# Editing a minibinder against an Rrf2 family transcriptional regulator

The target is an Rrf2 family transcriptional regulator from Actinomycetota.

Target sequence: MKLELMPRTDLAVRALRYLADGETRNSDDIAAAIRSTPQHIQHVMAPLTGAGWVRSRRGPSGGYTIDPEADPSILELIEAVEGPTADGQCVLRTSTCTEALPCALHDAWVQARKALVDALGQRPVIEQSNPLNGGKE

Starting binder sequence: HMKKKVKKAIKRFIDKLKDLLGPDYEEELDNLLEILEEADDEDDDEILIIFYFQLQKYAQLARQ

Here is the predicted structure of the unmutated complex.
């Protein structure tokens, strides 16, 4: 079954995970690794460099390297990539969005939204050892 | 992890969406329910992200 994520968010997660080994990679390498195009890489990487999770190197062979202290949650990455609307008052963070819904949905939406936001805020994008010991390290 | 509590909350919302939006959306909402039920704990990140965007989409649709 195939579900389409928001393309920028999906690409940003893959890019950050690809860079997690600490190696410097250029745009062509990243594009190939995440199954995108080089022309999208600057767009994908801009929010990651803006958040301080990735460093860019200038020069003839310019590239990207993960910041060794980068540890964003999935929610933080979504907010960086999607911008203020993901952080805005209407969709996920405030009751104001809930009051715009038909009454039949109100409580169910509040509960579902809270559950998703809480779960995404507690899950790191980069995990060297899975809490379930799936990472073997 | 996709805890039982998270699955239950999402399922309740989708069930309400089906009632509100009617038959035009029933098949795609049932597909979402199948994905939710079949999700295992090892794949929770991708599933959580999918439902984050899908539920936002349908909540917005329901406001219209």
């Amino acid at each position: 079954m195939k579900l389409e994520l928001m393309p920028r968010t999906d690409l940003a997660v893959r890019a950050l995970r690809y860079l997690a080994d600490g190696e410097t990679r250029n745009s062509d390498d990243i594009a190939a690794a995440i199954r995108s195009t080089p022309q999208h890489i600057q767009h994908v990487m801009a929010p990651l460099t803006g958040a301080g999770w990735v460093r860019s190197r200038r020069g003839p062979s310019g590239g990207y390297t993960i910041d060794p202290e980068a540890d964003p949650s999935i929610l933080e990455l979504i907010e960086a990539v999607e911008g203020p609307t993901a952080d805005g008052q209407c969709v996920l963070r405030t009751s104001t969005c809930t009051e715009a819904l038909p009454c039949a949905l109100h409580d169910a939406w509040v509960q579902a939204r809270k559950a998703l936001v809480d779960a995404l805020g507690q899950r790191p994008v980069i995990e060297q050892s899975n809490p379930l010991n799936g990472g073997k390290e | 992890h996709m805890k039982k509590k998270v699955k239950k909350a999402i399922k309740r919302f989708i069930d309400k969406l089906k009632d509100l939006l009617g038959p035009d959306y029933e098949e795609e909402l049932d597909n979402l329910l199948e994905i939710l039920e079949e999700a295992d704990d090892e794949d929770d990140d991708e599933i959580l992200i999918i439902f984050y965007f899908q539920l936002q989409k349908y909540a917005q649709l329901a406001r219209q």

Every structure and binding effect described here is computed, and nothing has been measured.

## I35V + E42L + Y52Q

I35V + E42L + Y52Q gives a large predicted loss against the starting design, our baseline. Binder Y52, on helix 3, normally lies against target I78, L92 and L120, while binder I35 meets target M1 and L3, and loop residue E42 has no steady partner. The variant cannot be placed reliably. Putting an amide in a hydrophobic pocket is a plausible cause, but the edits are not separated.

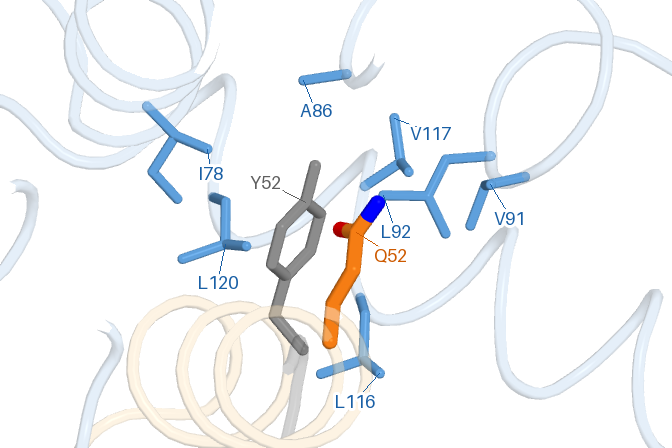
Y52Q laid onto the earlier pose near target I78, L92 and L120, with the old side chain gray, the new one orange and target residues blue. The close-ups each come from a single predicted structure, whose polar contacts are dashed; the text follows the consensus of the predictions, so the two can differ.

## R12Q + L48A + L55E

Predicted affinity is far lower with R12Q + L48A + L55E, and no dependable complex emerges. In the baseline, binder R12 only grazes target A108, but L48 covers target A119, L120 and R123, and L55 meets target L116. Trimming one leucine and charging the other probably spoils the nonpolar face of helix 3.

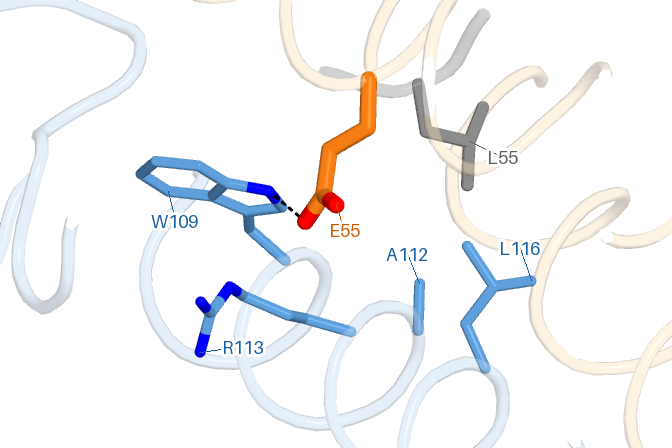
L55E beside target W109, A112 and L116.

## Y52L

Y52L alone is expected to reduce affinity. Leucine keeps target L92 and L120 and adds L116 but loses I78, while binder F53 picks up target V91. Hydrophobicity alone seems insufficient here, and the pocket may need tyrosine's reach or its hydroxyl.

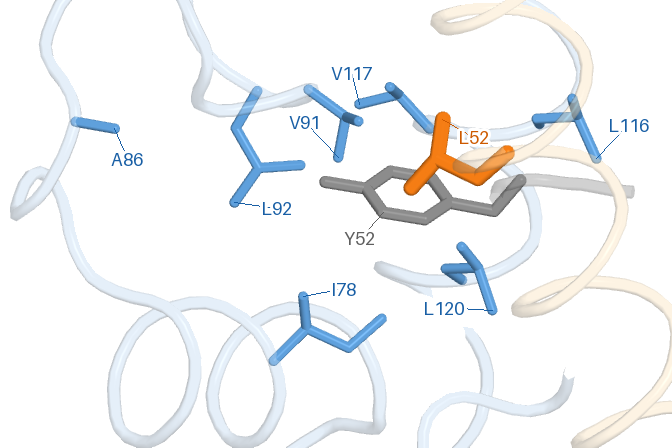
Y52L among target I78, L92, L116 and L120.

## K16L + L17D + L48I

K16L + L17D + L48I brings a large predicted loss. On baseline helix 1, K16 rests on target A108 and L17 on target L105. Aspartate would suit that nonpolar neighbor poorly, and isoleucine changes the branching at 48, but without a trustworthy pose neither explanation can be checked.

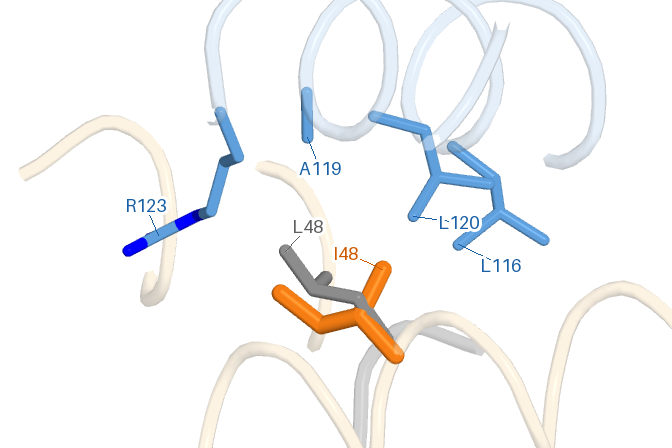
L48I near target A119, L120 and R123.

## I10A + D45E + A62L

With I10A + D45E + A62L, predicted affinity is much lower and the binding mode is unresolved. Binder I10 originally contacts target L116, D45 forms salt bridges with target R17 and R123, and A62 skims target P102 and L105. Lost packing, a displaced carboxylate or crowding by leucine could each contribute.

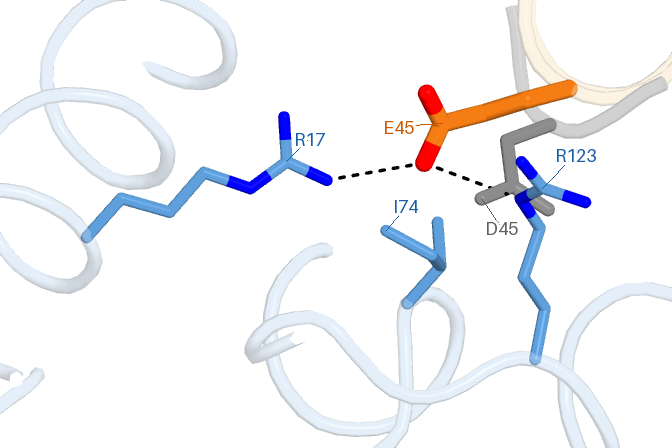
D45E with target R17, I74 and R123.

## R63K

R63K gives a predicted gain and becomes the baseline. In the binder's C-terminal loop, arginine leans on target A100. Lysine keeps that contact, adds target C90 and hydrogen bonds to the backbone of G88. The charge is unchanged, so a better fit of the slimmer side chain is the likely reason. Elsewhere, binder L17 and L55 ease away from target L105 and L116.

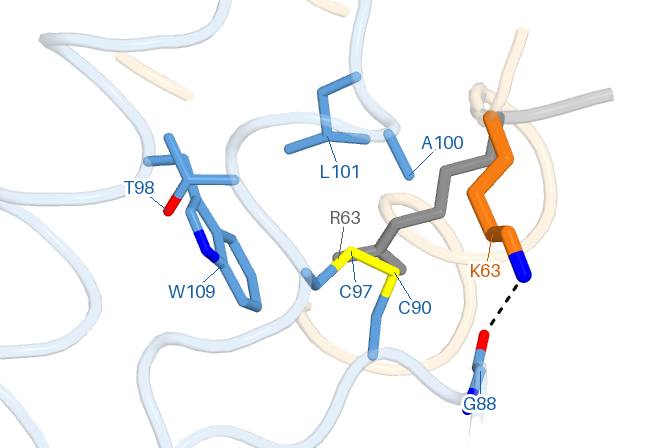
R63K near target G88, C90 and A100.

## A9V + Y52F + L55S

A9V + Y52F + L55S is expected to reduce affinity sharply, leaving no credible pose. The edits enlarge binder A9 beside target Q111, strip the hydroxyl from the pocket tyrosine and make position 55 polar. L55 now touches the target only lightly, though it could support the binder's own fold. The hydroxyl cannot be singled out.

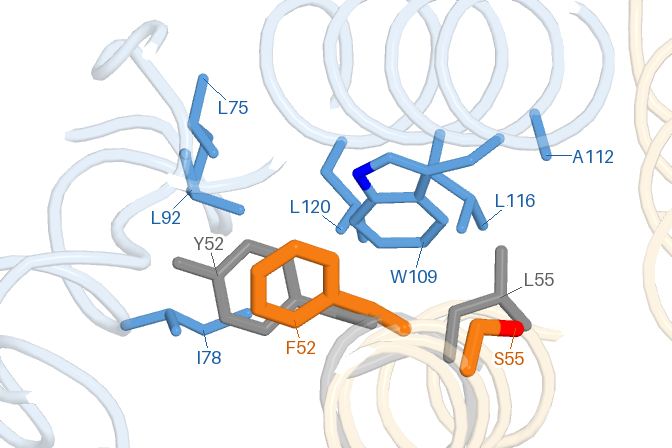
Y52F and L55S with target I78, L92, W109 and L116.

## K63N

Predicted affinity is lower for K63N. Asparagine retains target A100 but loses G88 and C90. Binder A59 and Q60 also let go of target C90, although L55 regains target L116. Taken with the arginine result, this suggests that lysine's length and compact amine tip suit this target loop.

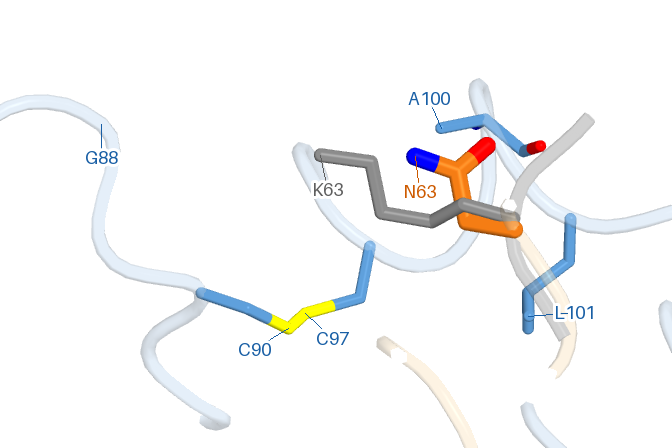
K63N beside target G88, C90 and A100.

## F13L + E46M + Q56V

A large predicted loss follows F13L + E46M + Q56V, with no reliable placement. In the baseline, binder F13 spreads across target L105, A108, W109 and A112, and Q56 lies along target C90, V91 and L92, hydrogen bonding to the L92 backbone. Binder E46 has no consistent partner. Leucine offers less surface and valine's side chain cannot hydrogen bond, so either could be costly.

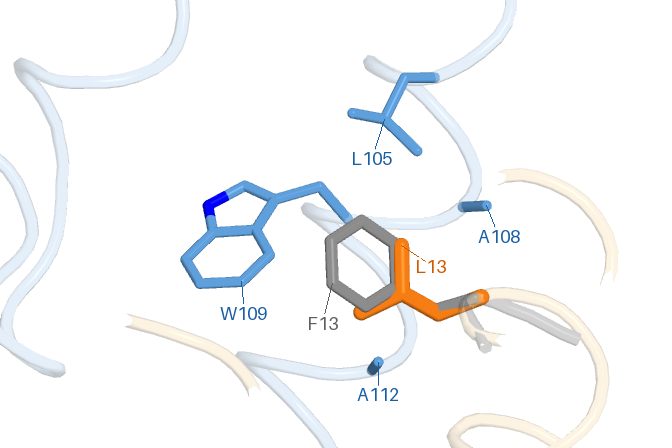
F13L against target L105, A108, W109 and A112.

## L20Y + D44F + I50F

L20Y + D44F + I50F is expected to enhance affinity, and all three edits join the baseline. Binder Y20 keeps leucine's partners, target P102 and L105, while F50 extends from target L3 to M6. Binder F44 gives up a salt bridge to target R123, and A9, F13 and I35 each shed some packing. Broader aromatic surfaces may compensate, but the contacts do not clearly explain the gain.

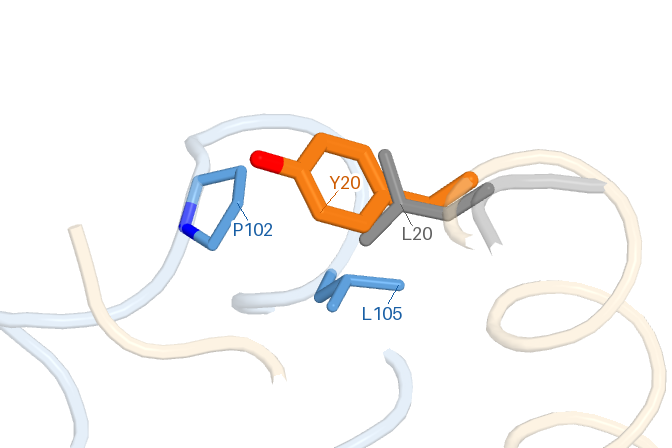
L20Y beside target P102 and L105.

## Q60E

Q60E leaves predicted affinity essentially unchanged, so Q60 stays. Both versions of this helix 3 residue hydrogen bond to the backbone of target C90, and the added charge appears to matter little.

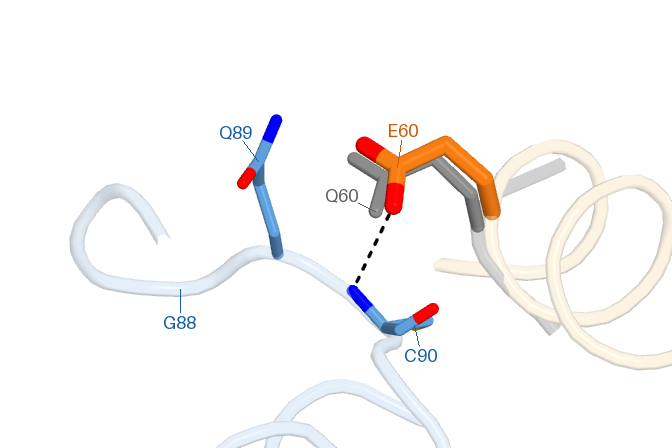
Q60E near target G88, Q89 and C90.

## F44A + I49F + L55D

Predicted affinity is far lower for F44A + I49F + L55D, and its docking is uncertain. In the baseline, binder I49 sits on target I74, while F44 and L55 make only glancing contacts. A ring may be too bulky at 49, and aspartate at 55 would bring charge near target L92, W109 and L116.

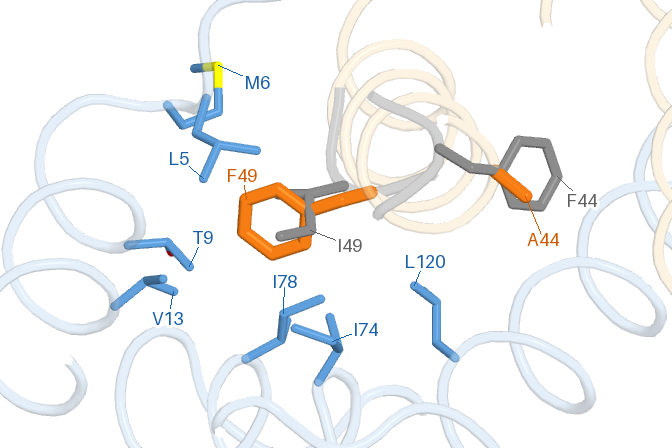
I49F and F44A with target T9, V13, I74 and I78.

## I10N + Y52T + Q60A

I10N + Y52T + Q60A produces a large predicted loss and no convincing complex. The binder would offer an amide to target L116 and a short threonine to the pocket of I78, L92 and L120, while giving up the glutamine at target C90. The result fits a need for tyrosine at 52 without isolating it.

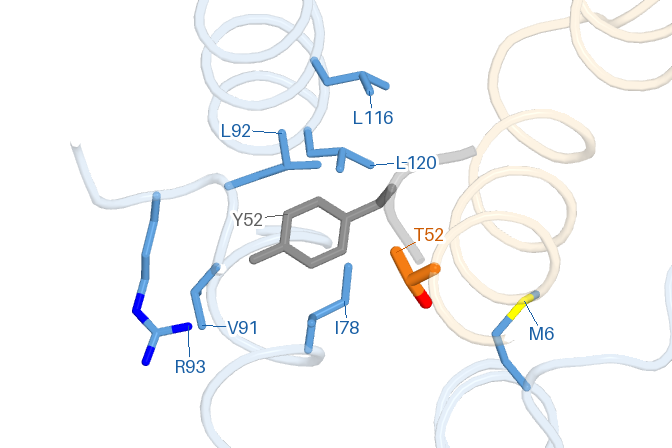
Y52T laid onto the earlier pose, among target I78, L92 and L120.

## E46R

E46R makes no appreciable difference to predicted affinity and is not kept. On binder helix 3, glutamate sits near the like charge of target D10. Arginine forms a salt bridge with D10 but approaches target R14, so attraction and repulsion may cancel.

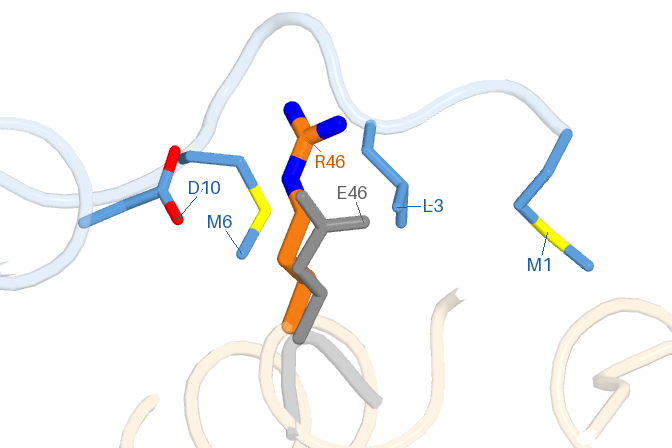
E46R near target L3, M6 and D10.

## F50L

Predicted affinity holds about level with F50L, and the baseline keeps F50. The ring contacts target L3 and M6, whereas leucine finds no steady partner. That packing therefore seems to contribute little, making it a doubtful explanation for the earlier gain that included I50F.

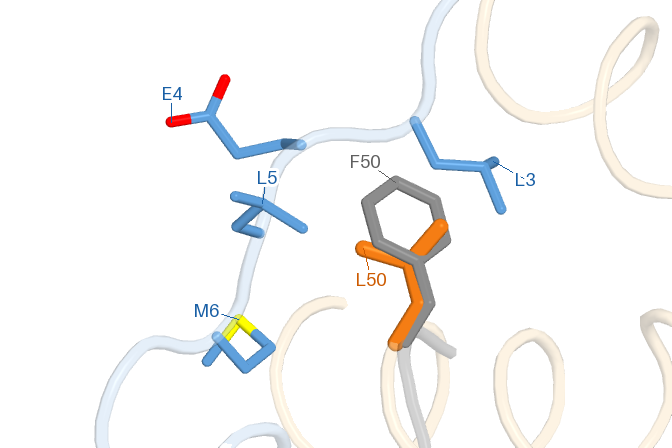
F50L beside target L3 and M6.

## K16N + L17V + L55G

K16N + L17V + L55G is expected to reduce affinity greatly. Binder N16 loosens from target A108, V17 settles on target L105, and G55 only brushes target W109. Helix 1 gains some other packing, but binder F13 loses target A112, and Y52 and Q56 lose their packing and hydrogen bond, respectively, with target L92. Glycine may destabilize helix 3, although the other edits could share responsibility.

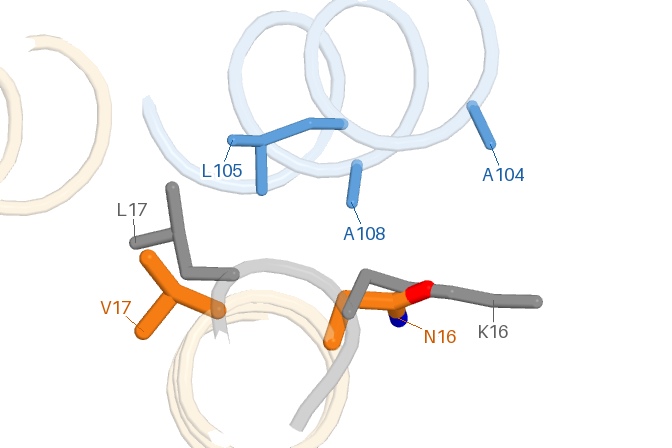
K16N and L17V near target A104, L105 and A108.

## K5R + I10V + F53Y

Predicted affinity is higher with K5R + I10V + F53Y, which becomes the baseline. Binder Y53 keeps its ring against target T9 and E82 and now hydrogen bonds to both. Binder V10 still meets target L116, and R5 hardly reaches target A115.

Elsewhere, binder Y52 gains a hydrogen bond to target R93, M2 and R12 settle on target A119 and A108, and L48 loses target L116. The new hydroxyl, matched to polar neighbors, is an attractive explanation, but it is never tested alone.

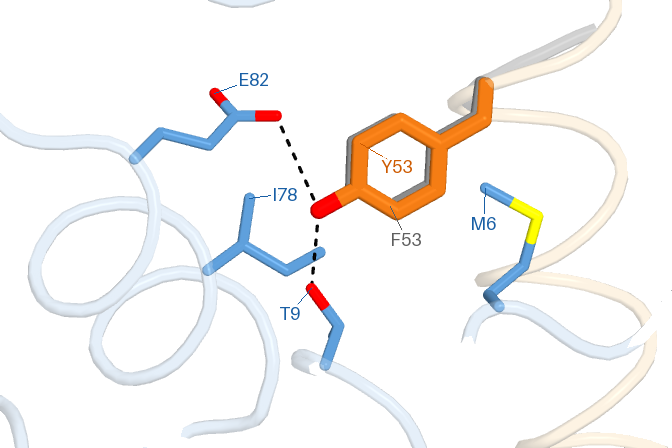
F53Y with target M6, T9, I78 and E82.

## F13E + E38M + K63G

F13E + E38M + K63G gives a large predicted loss. Binder E13 stays against target A108, W109 and A112 and even hydrogen bonds to the W109 backbone, but burying a carboxylate there is probably expensive. Binder G63 loses the hydrogen bond to target G88 and the close packing on C90, C97 and A100, while position 38 has no steady contact either way. Binder Y52 also loses target L92 and its bond to R93, and Q56 loses target C90.

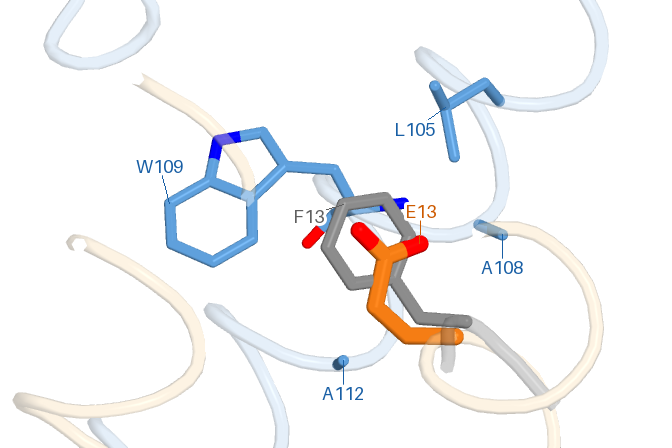
F13E against target A108, W109 and A112.

## The final design and what the target wants

The best design carries K5R + I10V + L20Y + D44F + I50F + F53Y + R63K, and its predicted affinity is far higher than that of the start.

Final sequence: HMKKRVKKAVKRFIDKLKDYLGPDYEEELDNLLEILEEADDEDFDEILIFFYYQLQKYAQLAKQ

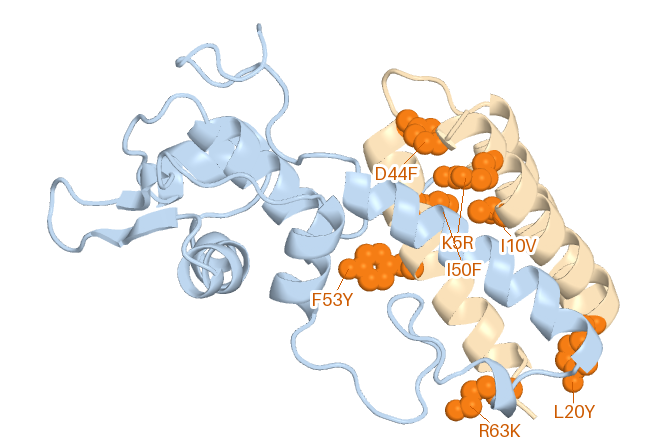
The final complex, with the target pale blue, the binder pale orange and side chains that differ from the start as orange spheres.

The predictions favor a hydrophobic face built from binder helices 1 and 3. It places an aromatic F13 over target A108, W109 and A112, an aliphatic residue at 10 against target L116, L48 on target A119 and L120, and Y20 on target P102 and L105. Tyrosine at 52, among target I78, L92 and L120, has direct support from a single edit.

Around this face, they favor polar groups with the right reach. Binder K63, bonded to the backbone of target G88, outperforms both arginine and asparagine. Combined edits give less direct support to binder Q56 at the target L92 backbone, Y53 at target T9 and E82, and D45 between target R17 and R123.

Binder positions 46, 50 and 60 tolerate the single edits tried. The predictions argue against shortening 52 or 63 and against putting charged or small polar residues into the hydrophobic face. That includes L55: despite its light contact, every design replacing it shows a large predicted loss, though always alongside other edits.